Reviewing an antibody Fv against a Nostocales HEPN domain-containing protein

The starting design is an antibody Fv whose heavy-chain and light-chain loops rest on a mostly helical surface of a HEPN domain-containing protein from Nostocales. All structures and binding outcomes here are computed, not measured.

Target sequence: MEDYQAAFMERHTDTETLNPIRKIGAMHFGGVTIECLLKAIICNTLPGVTSQNLRTHSYAELLKQHNKLKSKIDNFSEVRKWLDQVENPMGQHFIDMRYSGIEPDELNYKRWLHAYQSIKSWLLRQATQL

Starting design: VH: EVQLVESGGGLVQPGGSLRLSCAASGFTSRDYFMSWVRQAPGKGLEWVSVIYLEVDPLYADSVKGRFTISRHNSKNTLYLQMNSLRAEDTAVYYCARQDKNYMVWGQGTTVTVSS VL: DIVMTQSPSFLSASVGDRVTITCRASQGIKYYYAWYQQKPGKAPKLLIYATSKLLSGVPSRFSGSGSGTEFTLTISSLQPEDFATYYCQQVFFLAGFTFGQGTKLEIK

A model of the two together, with the target as the first chain:
């Protein structure tokens, strides 16, 4: 079965290995890291949800499964901005970054990295409160 | 081989301070959730604190404001700075690593807080 | 915050008996539960992780099961070396590492 806690930790290590040298790869794997974190929280805090319910790369579709978490995110515009930036780096979905050869400039990468680190920390803290 | 070795325990007066150390080997401690867990004499296990990457650490309510968890990445070492110690802080303190789905424990170091 | 409630707190049984120790979580986190054995003066030793997975080297008389908020450790035929205190724990990110209060198992 899918183990989203373990997958988060593995993809996080992948992202940290790529950052800051391989920026396109870091943005791609950073998005996968947060996808795994969302799936881990949703799948393991709700008794009726399985990995089959969570077969998507869309954060919005994942959050439809967890009304309490969705409400917390919707109530904090800064958190929503971080989540949106991580889902859609450089104006495209993170999964599509795997097809990109266009390097982000330093300012855009730093903004993405801040959003990534912020949403990761925030979600990890929410796991203690759900 | 994964090993966790705690040190820095000892006898201290109430209101005093100690710093516990946990030397990690066989893995990179920055990449794992690292915790302190304590056990008072004759009592059960009590989680104390956890640290992971750049995430702000979490603390049990009983130690919040008095204890600080930290780490030194180049030394692969975890720390617990314990200030304003009380008699109820007397315990064996364990360092632990979360191996994704379970914890790996050190052998513990004993802290005794008494007049 | 998850509160782990363990029962019984104390259990006396004979060699060869089947015993069951129960842990109830205040909220249902799936699969990320562990059971530990602790003997006096020693660190806790992992027996079961991910609710039902036996750690390599742990005797097959130990087993774990559970669903929802209720989890069990079973020892199918007690041995003299099984005298110890047993703890359950949730292990899930920063959600806390809450332990059951322990079950002291005495062999008569």
């Amino acid at each position: 079965m899918e183990d989203y806690q373990a997958a988060f930790m593995e993809r996080h290590t992948d992202t940290e290995t790529l950052n800051p040298i391989r920026k396109i790869g870091a943005m791609h794997f950073g998005g996968v890291t947060i996808e795994c974190l969302l799936k881990a929280i949703i799948c393991n805090t709700l008794p009726g949800v399985t990995s089959q319910n969570l077969r998507t790369h869309s954060y919005a579709e994942l959050l439809k499964q967890h009304n309490k978490l969705k409400s917390k995110i919707d109530n904090f515009s800064e958190v929503r901005k971080w989540l949106d930036q991580v889902e859609n780096p450089m104006g495209q979905h993170f999964i599509d970054m795997r097809y990109s050869g266009i390097e982000p400039d330093e300012l855009n990468y730093k903004r993405w990295l801040h959003a990534y680190q912020s949403i990761k920390s925030w979600l990890l803290r929410q796991a203690t409160q759900l | 081989e994964v090993q966790l070795v705690e040190s820095g325990g000892g006898l201290v007066q109430p209101g005093g301070s100690l710093r516990l150390s946990c030397a990690a080997s066989g893995f990179t401690s920055r990449d794992y959730f690292m915790s302190w867990v304590r056990q008072a004499p004759g009592k059960g296990l009590e989680w104390v604190s956890v640290i992971y990457l750049e995430v702000d650490p979490l603390y049990a309510d009983s130690v919040k404001g008095r204890f600080t968890i930290s780490r030194h990445n180049s030394k692969n070492t975890l720390y617990l700075q314990m200030n304003s110690l009380r008699a109820e802080d007397t315990a064996v303190y364990y360092c632990a690593r979360q191996d994704k789905n379970y914890m790996v424990w050190g052998q513990g170091t004993t802290v005794t807080v008494s007049s | 915050d998850i509160v782990m409630t363990q029962s019984p707190s104390f259990l006396s049984a004979s060699v060869g008996d089947r015993v069951t120790i129960t842990c109830r979580a205040s909220q249902g986190i799936k699969y990320y539960y562990a059971w530990y054995q602790q003997k006096p003066g020693k660190a806790p030793k992992l027996l079961i992780y991910a609710t039902s997975k036996l750690l390599s080297g742990v005797p097959s008389r130990f087993s774990g099961s559970g669903s929802g908020t209720e989890f069990t450790l079973t020892i199918s035929s007690l041995q003299p070396e099984d005298f110890a205190t047993y703890y359950c724990q949730q292990v899930f990110f920063l959600a806390g590492f809450t332990f059951g209060q322990g079950t002291k198992l005495e062999i008569k």

Numbering runs sequentially along each chain, with no antibody scheme. Binder residues are labelled heavy-chain or light-chain, and all others are the target's. Light-chain Phe93 lies against Gln5, Phe8, Leu37, Ala40 and Leu124, a largely hydrophobic patch. Heavy-chain Phe33 covers Met9, while heavy-chain Arg30 and Lys100 form salt bridges with Glu16 and Glu10.

Round 1 changes heavy-chain glutamine 98 to arginine, in CDR-H3, where the glutamine only grazes Gln5 and Met9. The variant looks like a worse binder in the prediction than the running best, still the starting design. It has no reliable pose, but a long, charged side chain may fit poorly beside Met9.

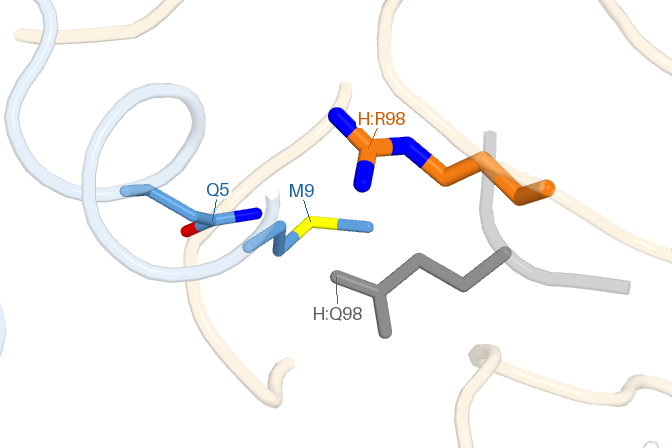
Heavy-chain glutamine 98 to arginine near Gln5 and Met9, with the old side chain gray, the new one orange and target residues blue. In every panel, a dashed line is a polar contact in that particular model; the text counts only contacts that most of the models share.

Round 2 changes heavy-chain phenylalanine 33 to lysine and light-chain tyrosine 32 to tryptophan. The phenylalanine covers Met9, and the tyrosine hydrogen-bonds to Asp3 and lies against Gln5 and Asn44. There is reason to expect much weaker binding. No dependable pose emerges. Either a charge against Met9 or an oversized ring near Asp3 could be responsible.

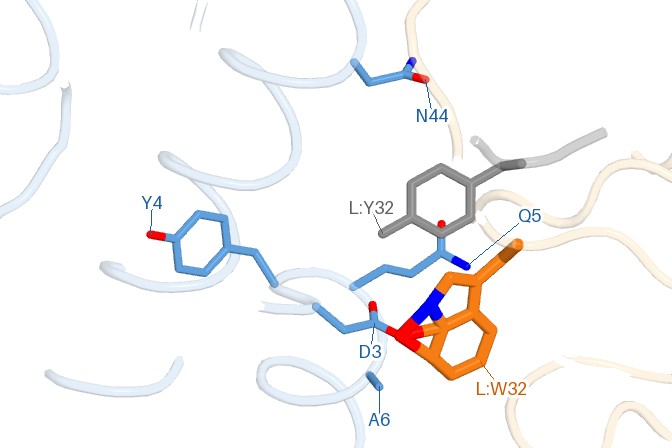
Light-chain tyrosine 32 to tryptophan, with Asp3, Tyr4, Gln5, Ala6 and Asn44.

Round 3 changes heavy-chain tyrosine 32 to methionine, in CDR-H1, where the tyrosine just brushes Met9. The variant is predicted to keep roughly the affinity of the running best, which stays. The methionine finds no lasting contact, and heavy-chain Phe33 leaves Met9. The tyrosine probably contributes little in this pose.

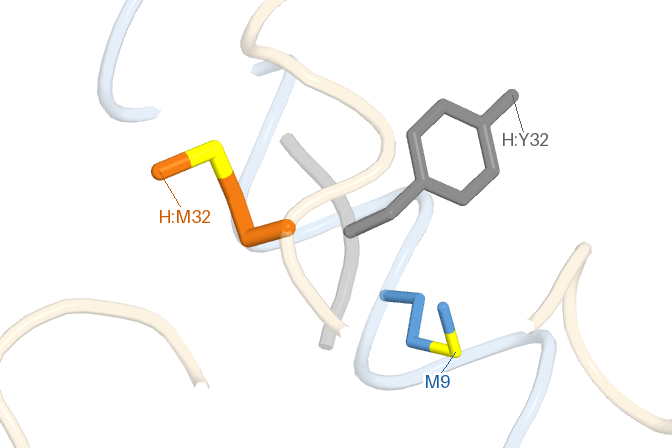
Heavy-chain tyrosine 32 to methionine, beside Met9.

Round 4 changes heavy-chain aspartate 31 to alanine. The aspartate makes only glancing contact with Met9 and Thr13. With alanine in place, the binder is predicted to far outperform the running best, and replaces it. The alanine's backbone hydrogen-bonds to Thr13, and heavy-chain Arg30 bonds to the backbone of Glu16. Heavy-chain Tyr32 reaches Thr13 and heavy-chain Phe33 reaches Phe8, though CDR-H2 gives up contacts with Phe8, His12 and Ser121. Removing a negative charge probably lets CDR-H1 settle against a helix bearing Glu10 and Glu16.

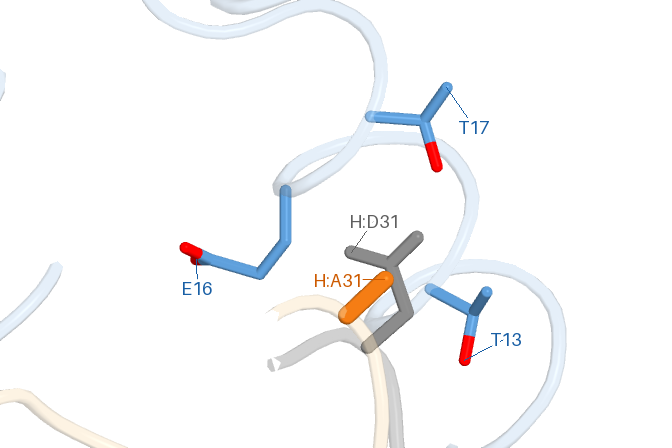
Heavy-chain aspartate 31 to alanine near Thr13, Glu16 and Thr17, with the old binder overlaid on the new pose.

Round 5 changes light-chain phenylalanine 93 to glycine. This CDR-L3 ring now touches Gln5, Phe8, Met9, Leu37 and Leu124. Seemingly, the variant's predicted affinity is far lower than that of the running best. Its pose is uncertain, but glycine presumably leaves the hydrophobic patch uncovered and loosens the loop.

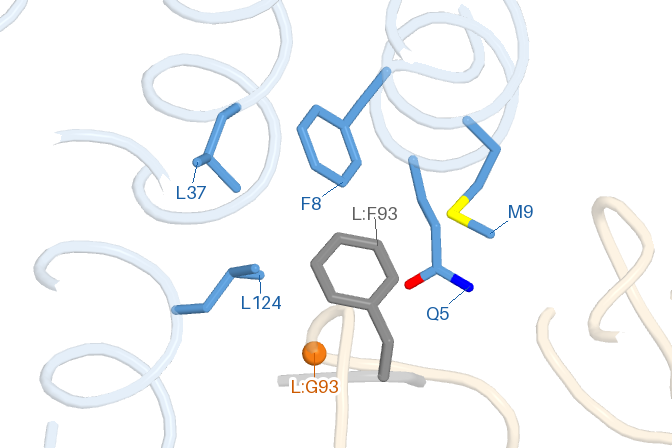
Light-chain phenylalanine 93 to glycine, overlaid on the earlier pose with Gln5, Phe8, Met9, Leu37 and Leu124.

Round 6 changes light-chain phenylalanine 92 to serine and light-chain leucine 94 to isoleucine. The phenylalanine rests on Asn44, the leucine on Leu124 and Ala127. The binder with both is predicted to underperform the running best. The serine hydrogen-bonds to Gln5, and the isoleucine keeps Ala127 but trades Leu124 for Ile41 and Asn44. A polar bond may not repay the lost ring, though neither mutation is tested alone.

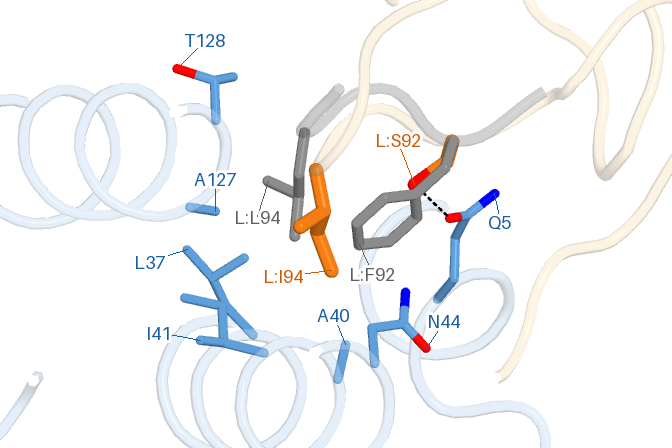
Light-chain phenylalanine 92 to serine and leucine 94 to isoleucine, with Gln5, Ile41, Asn44 and Ala127.

Round 7 changes heavy-chain tyrosine 32 to threonine and light-chain tyrosine 32 to aspartate. The former lies on Thr13, and the latter bonds to Asp3 and touches Gln5. The variant looks like a much worse binder in the prediction. No trustworthy pose results. Both rings are gone, and the new aspartate may repel Asp3.

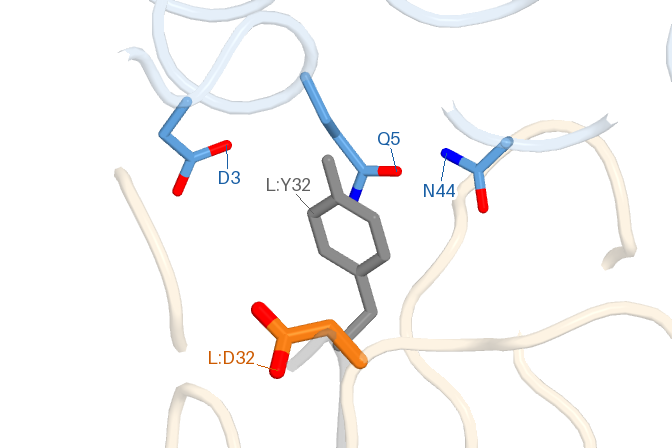
Light-chain tyrosine 32 to aspartate, overlaid on the earlier pose with Asp3, Gln5 and Asn44.

Round 8 changes heavy-chain aspartate 56 to isoleucine and light-chain tyrosine 32 to glutamate. The aspartate, in CDR-H2, hydrogen-bonds to Ser121 and forms a salt bridge with Arg125, while the tyrosine meets Asp3 and Gln5. There is reason to expect far weaker binding. The isoleucine lies against Ser121, Leu124 and Arg125 but cannot make those polar bonds, and the glutamate brings negative charge close to Asp3. Either could account for the loss.

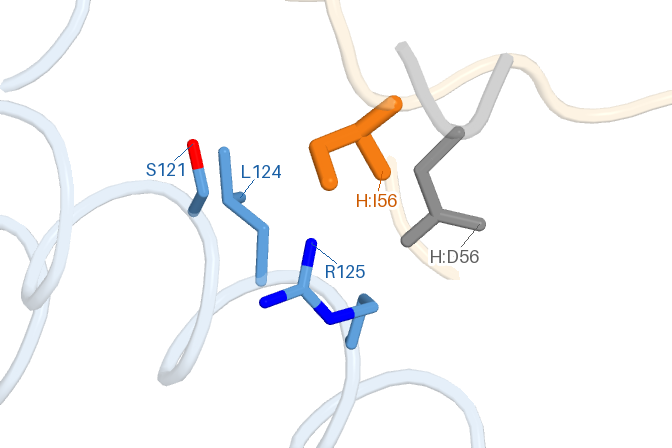
Heavy-chain aspartate 56 to isoleucine near Ser121, Leu124 and Arg125, with the old binder overlaid on the new pose.

Round 9 changes heavy-chain glutamine 98 to glutamate and light-chain tyrosine 32 to valine. The glutamine skims Met9, and the tyrosine contacts Asp3 and Gln5. The variant is predicted to lose much of its affinity. The glutamate presses on Met9, the valine holds no persistent contact, and heavy-chain Asp56 loses its bond to Ser121. Valine may be too short, or a charge may again be unwelcome beside Met9.

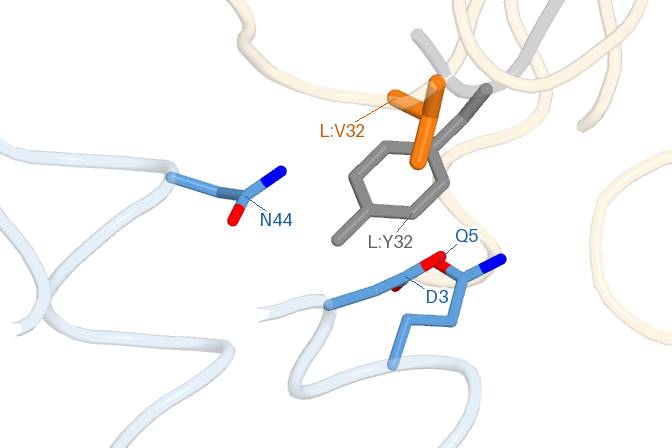
Light-chain tyrosine 32 to valine, with Asp3, Gln5 and Asn44.

Round 10 changes heavy-chain asparagine 101 to isoleucine, in CDR-H3, where the asparagine now barely reaches Asp3. With isoleucine in place, the binder is predicted to fall far short of the running best. There is no reliable pose, and so faint a contact does not explain the drop. Perhaps a branched side chain unable to hydrogen-bond sits badly beside Asp3.

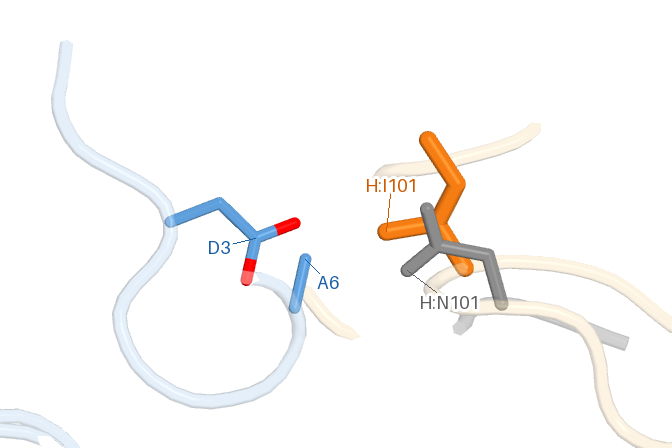
Heavy-chain asparagine 101 to isoleucine, with Asp3 and Ala6.

Round 11 changes heavy-chain leucine 58 to phenylalanine and light-chain tyrosine 32 to phenylalanine. The leucine touches Arg125, and the tyrosine bonds to Asp3 and lies on Gln5. Seemingly, the predicted affinity is higher, and this variant becomes the running best. Heavy-chain Phe58 spans Leu124 and Arg125, light-chain Phe32 rests on Asp3 and Gln5, and light-chain Lys30 bonds to the backbone of Val49. Broader packing may explain the gain, and the tyrosine's hydroxyl appears dispensable, but the mutations' effects cannot be separated.

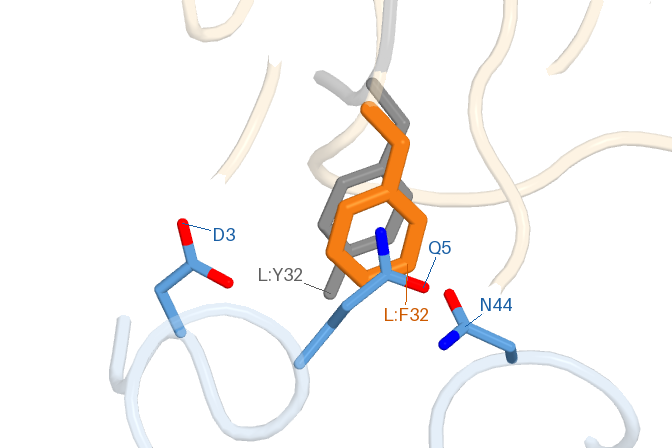
Light-chain tyrosine 32 to phenylalanine, with Asp3, Gln5 and Asn44.

Round 12 changes heavy-chain lysine 100 to proline and heavy-chain asparagine 101 to tyrosine. The lysine lies against Ala6 and Glu10, and the asparagine grazes Asp3 and Ala6. The binder with both is predicted to outbind the running best, and both are carried forward. The proline adds Met9 to the lysine's contacts, while the tyrosine covers Asp3 and Ala6 and hydrogen-bonds to Asp3. Proline may stiffen the loop, and tyrosine offers the polar tip that isoleucine lacks, but the credit belongs to the pair.

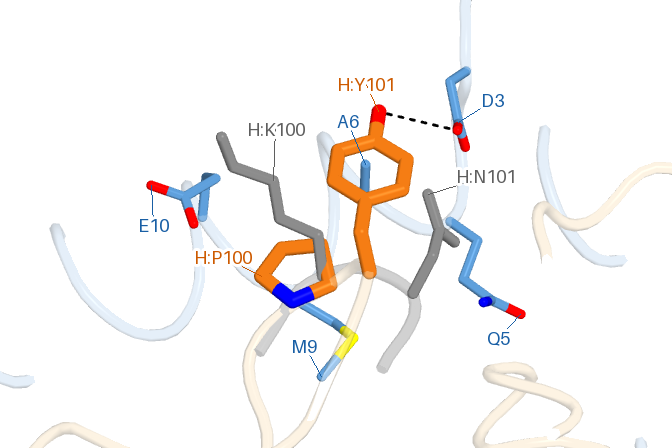
Heavy-chain lysine 100 to proline and asparagine 101 to tyrosine, with Asp3, Ala6, Met9 and Glu10.

Round 13 changes light-chain phenylalanine 32 back to tyrosine and light-chain leucine 94 to phenylalanine. The former now touches Asp3, the latter Ile41 and Ala127. In the prediction, the variant looks like neither a better nor a worse binder, and the running best stays. The tyrosine regains its bond to Asp3. Light-chain Phe94 occupies the patch around Phe8, Leu37 and Leu124, while light-chain Phe93 leaves Leu124, so the rings may simply be trading the same surface.

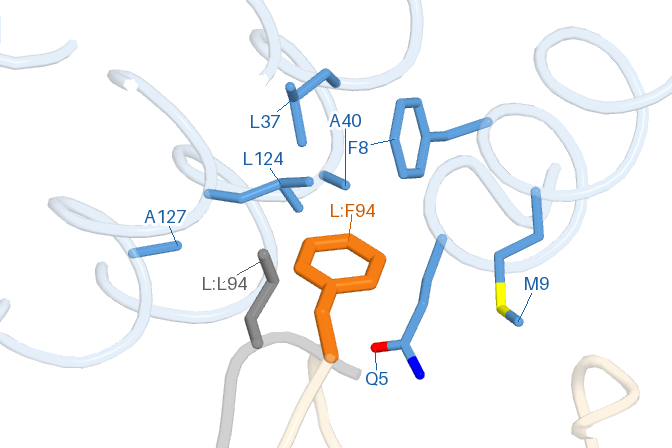
Light-chain leucine 94 to phenylalanine, with Gln5, Phe8, Met9, Leu37, Leu124 and Ala127.

Round 14 changes heavy-chain leucine 53 to aspartate and light-chain alanine 95 to valine. The leucine rests on Gln117 and Lys120, and the alanine has no regular contact. There is reason to expect binding that is neither stronger nor weaker, so neither mutation is kept. The aspartate forms a salt bridge with Lys120 but sits near Glu16, and attraction and repulsion may cancel. The valine only brushes Leu124 and Thr128.

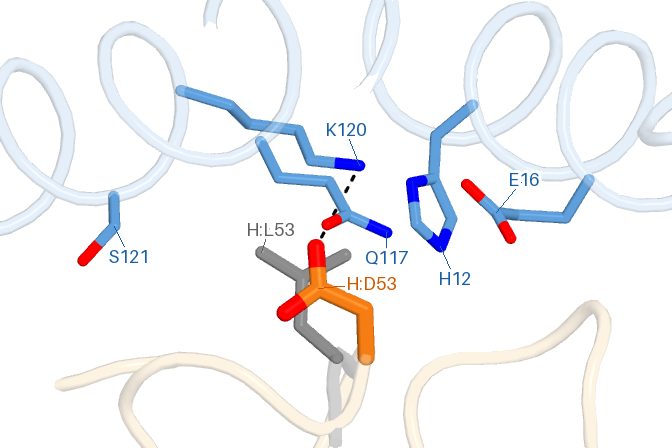
Heavy-chain leucine 53 to aspartate, with His12, Glu16, Gln117 and Lys120.

The overall best is the round 12 design, with a confidently modelled interface and predicted binding far stronger than the start's. It gains heavy-chain Ala31, Phe58, Pro100 and Tyr101, and light-chain Phe32.

Final design: VH: EVQLVESGGGLVQPGGSLRLSCAASGFTSRAYFMSWVRQAPGKGLEWVSVIYLEVDPFYADSVKGRFTISRHNSKNTLYLQMNSLRAEDTAVYYCARQDPYYMVWGQGTTVTVSS VL: DIVMTQSPSFLSASVGDRVTITCRASQGIKYFYAWYQQKPGKAPKLLIYATSKLLSGVPSRFSGSGSGTEFTLTISSLQPEDFATYYCQQVFFLAGFTFGQGTKLEIK

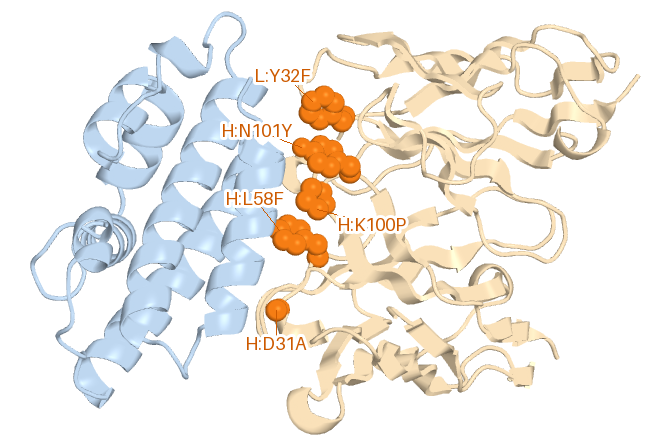
The final complex, with the target pale blue, the binder pale orange and side chains that differ from the start as orange spheres.

For this target, the predictions favor aromatic cover of the hydrophobic patch and little negative charge near the acidic residues. The clearest support, from single mutations, is for a ring at light-chain 93 against Phe8, Leu37 and Leu124, and for alanine over aspartate at heavy-chain 31 beside Thr13 and Glu16.

Paired mutations suggest phenylalanine or tyrosine at light-chain 32 by Asp3, phenylalanine at heavy-chain 58 over Leu124 and Arg125, and proline and tyrosine at heavy-chain 100 and 101 along Asp3, Ala6 and Met9. They also suggest keeping the rings at heavy-chain 33 and light-chain 92, and the salt bridge from heavy-chain Asp56 to Arg125. The predictions argue against charge at heavy-chain 98, isoleucine at heavy-chain 101 and, less certainly, acidic, small or oversized side chains at light-chain 32.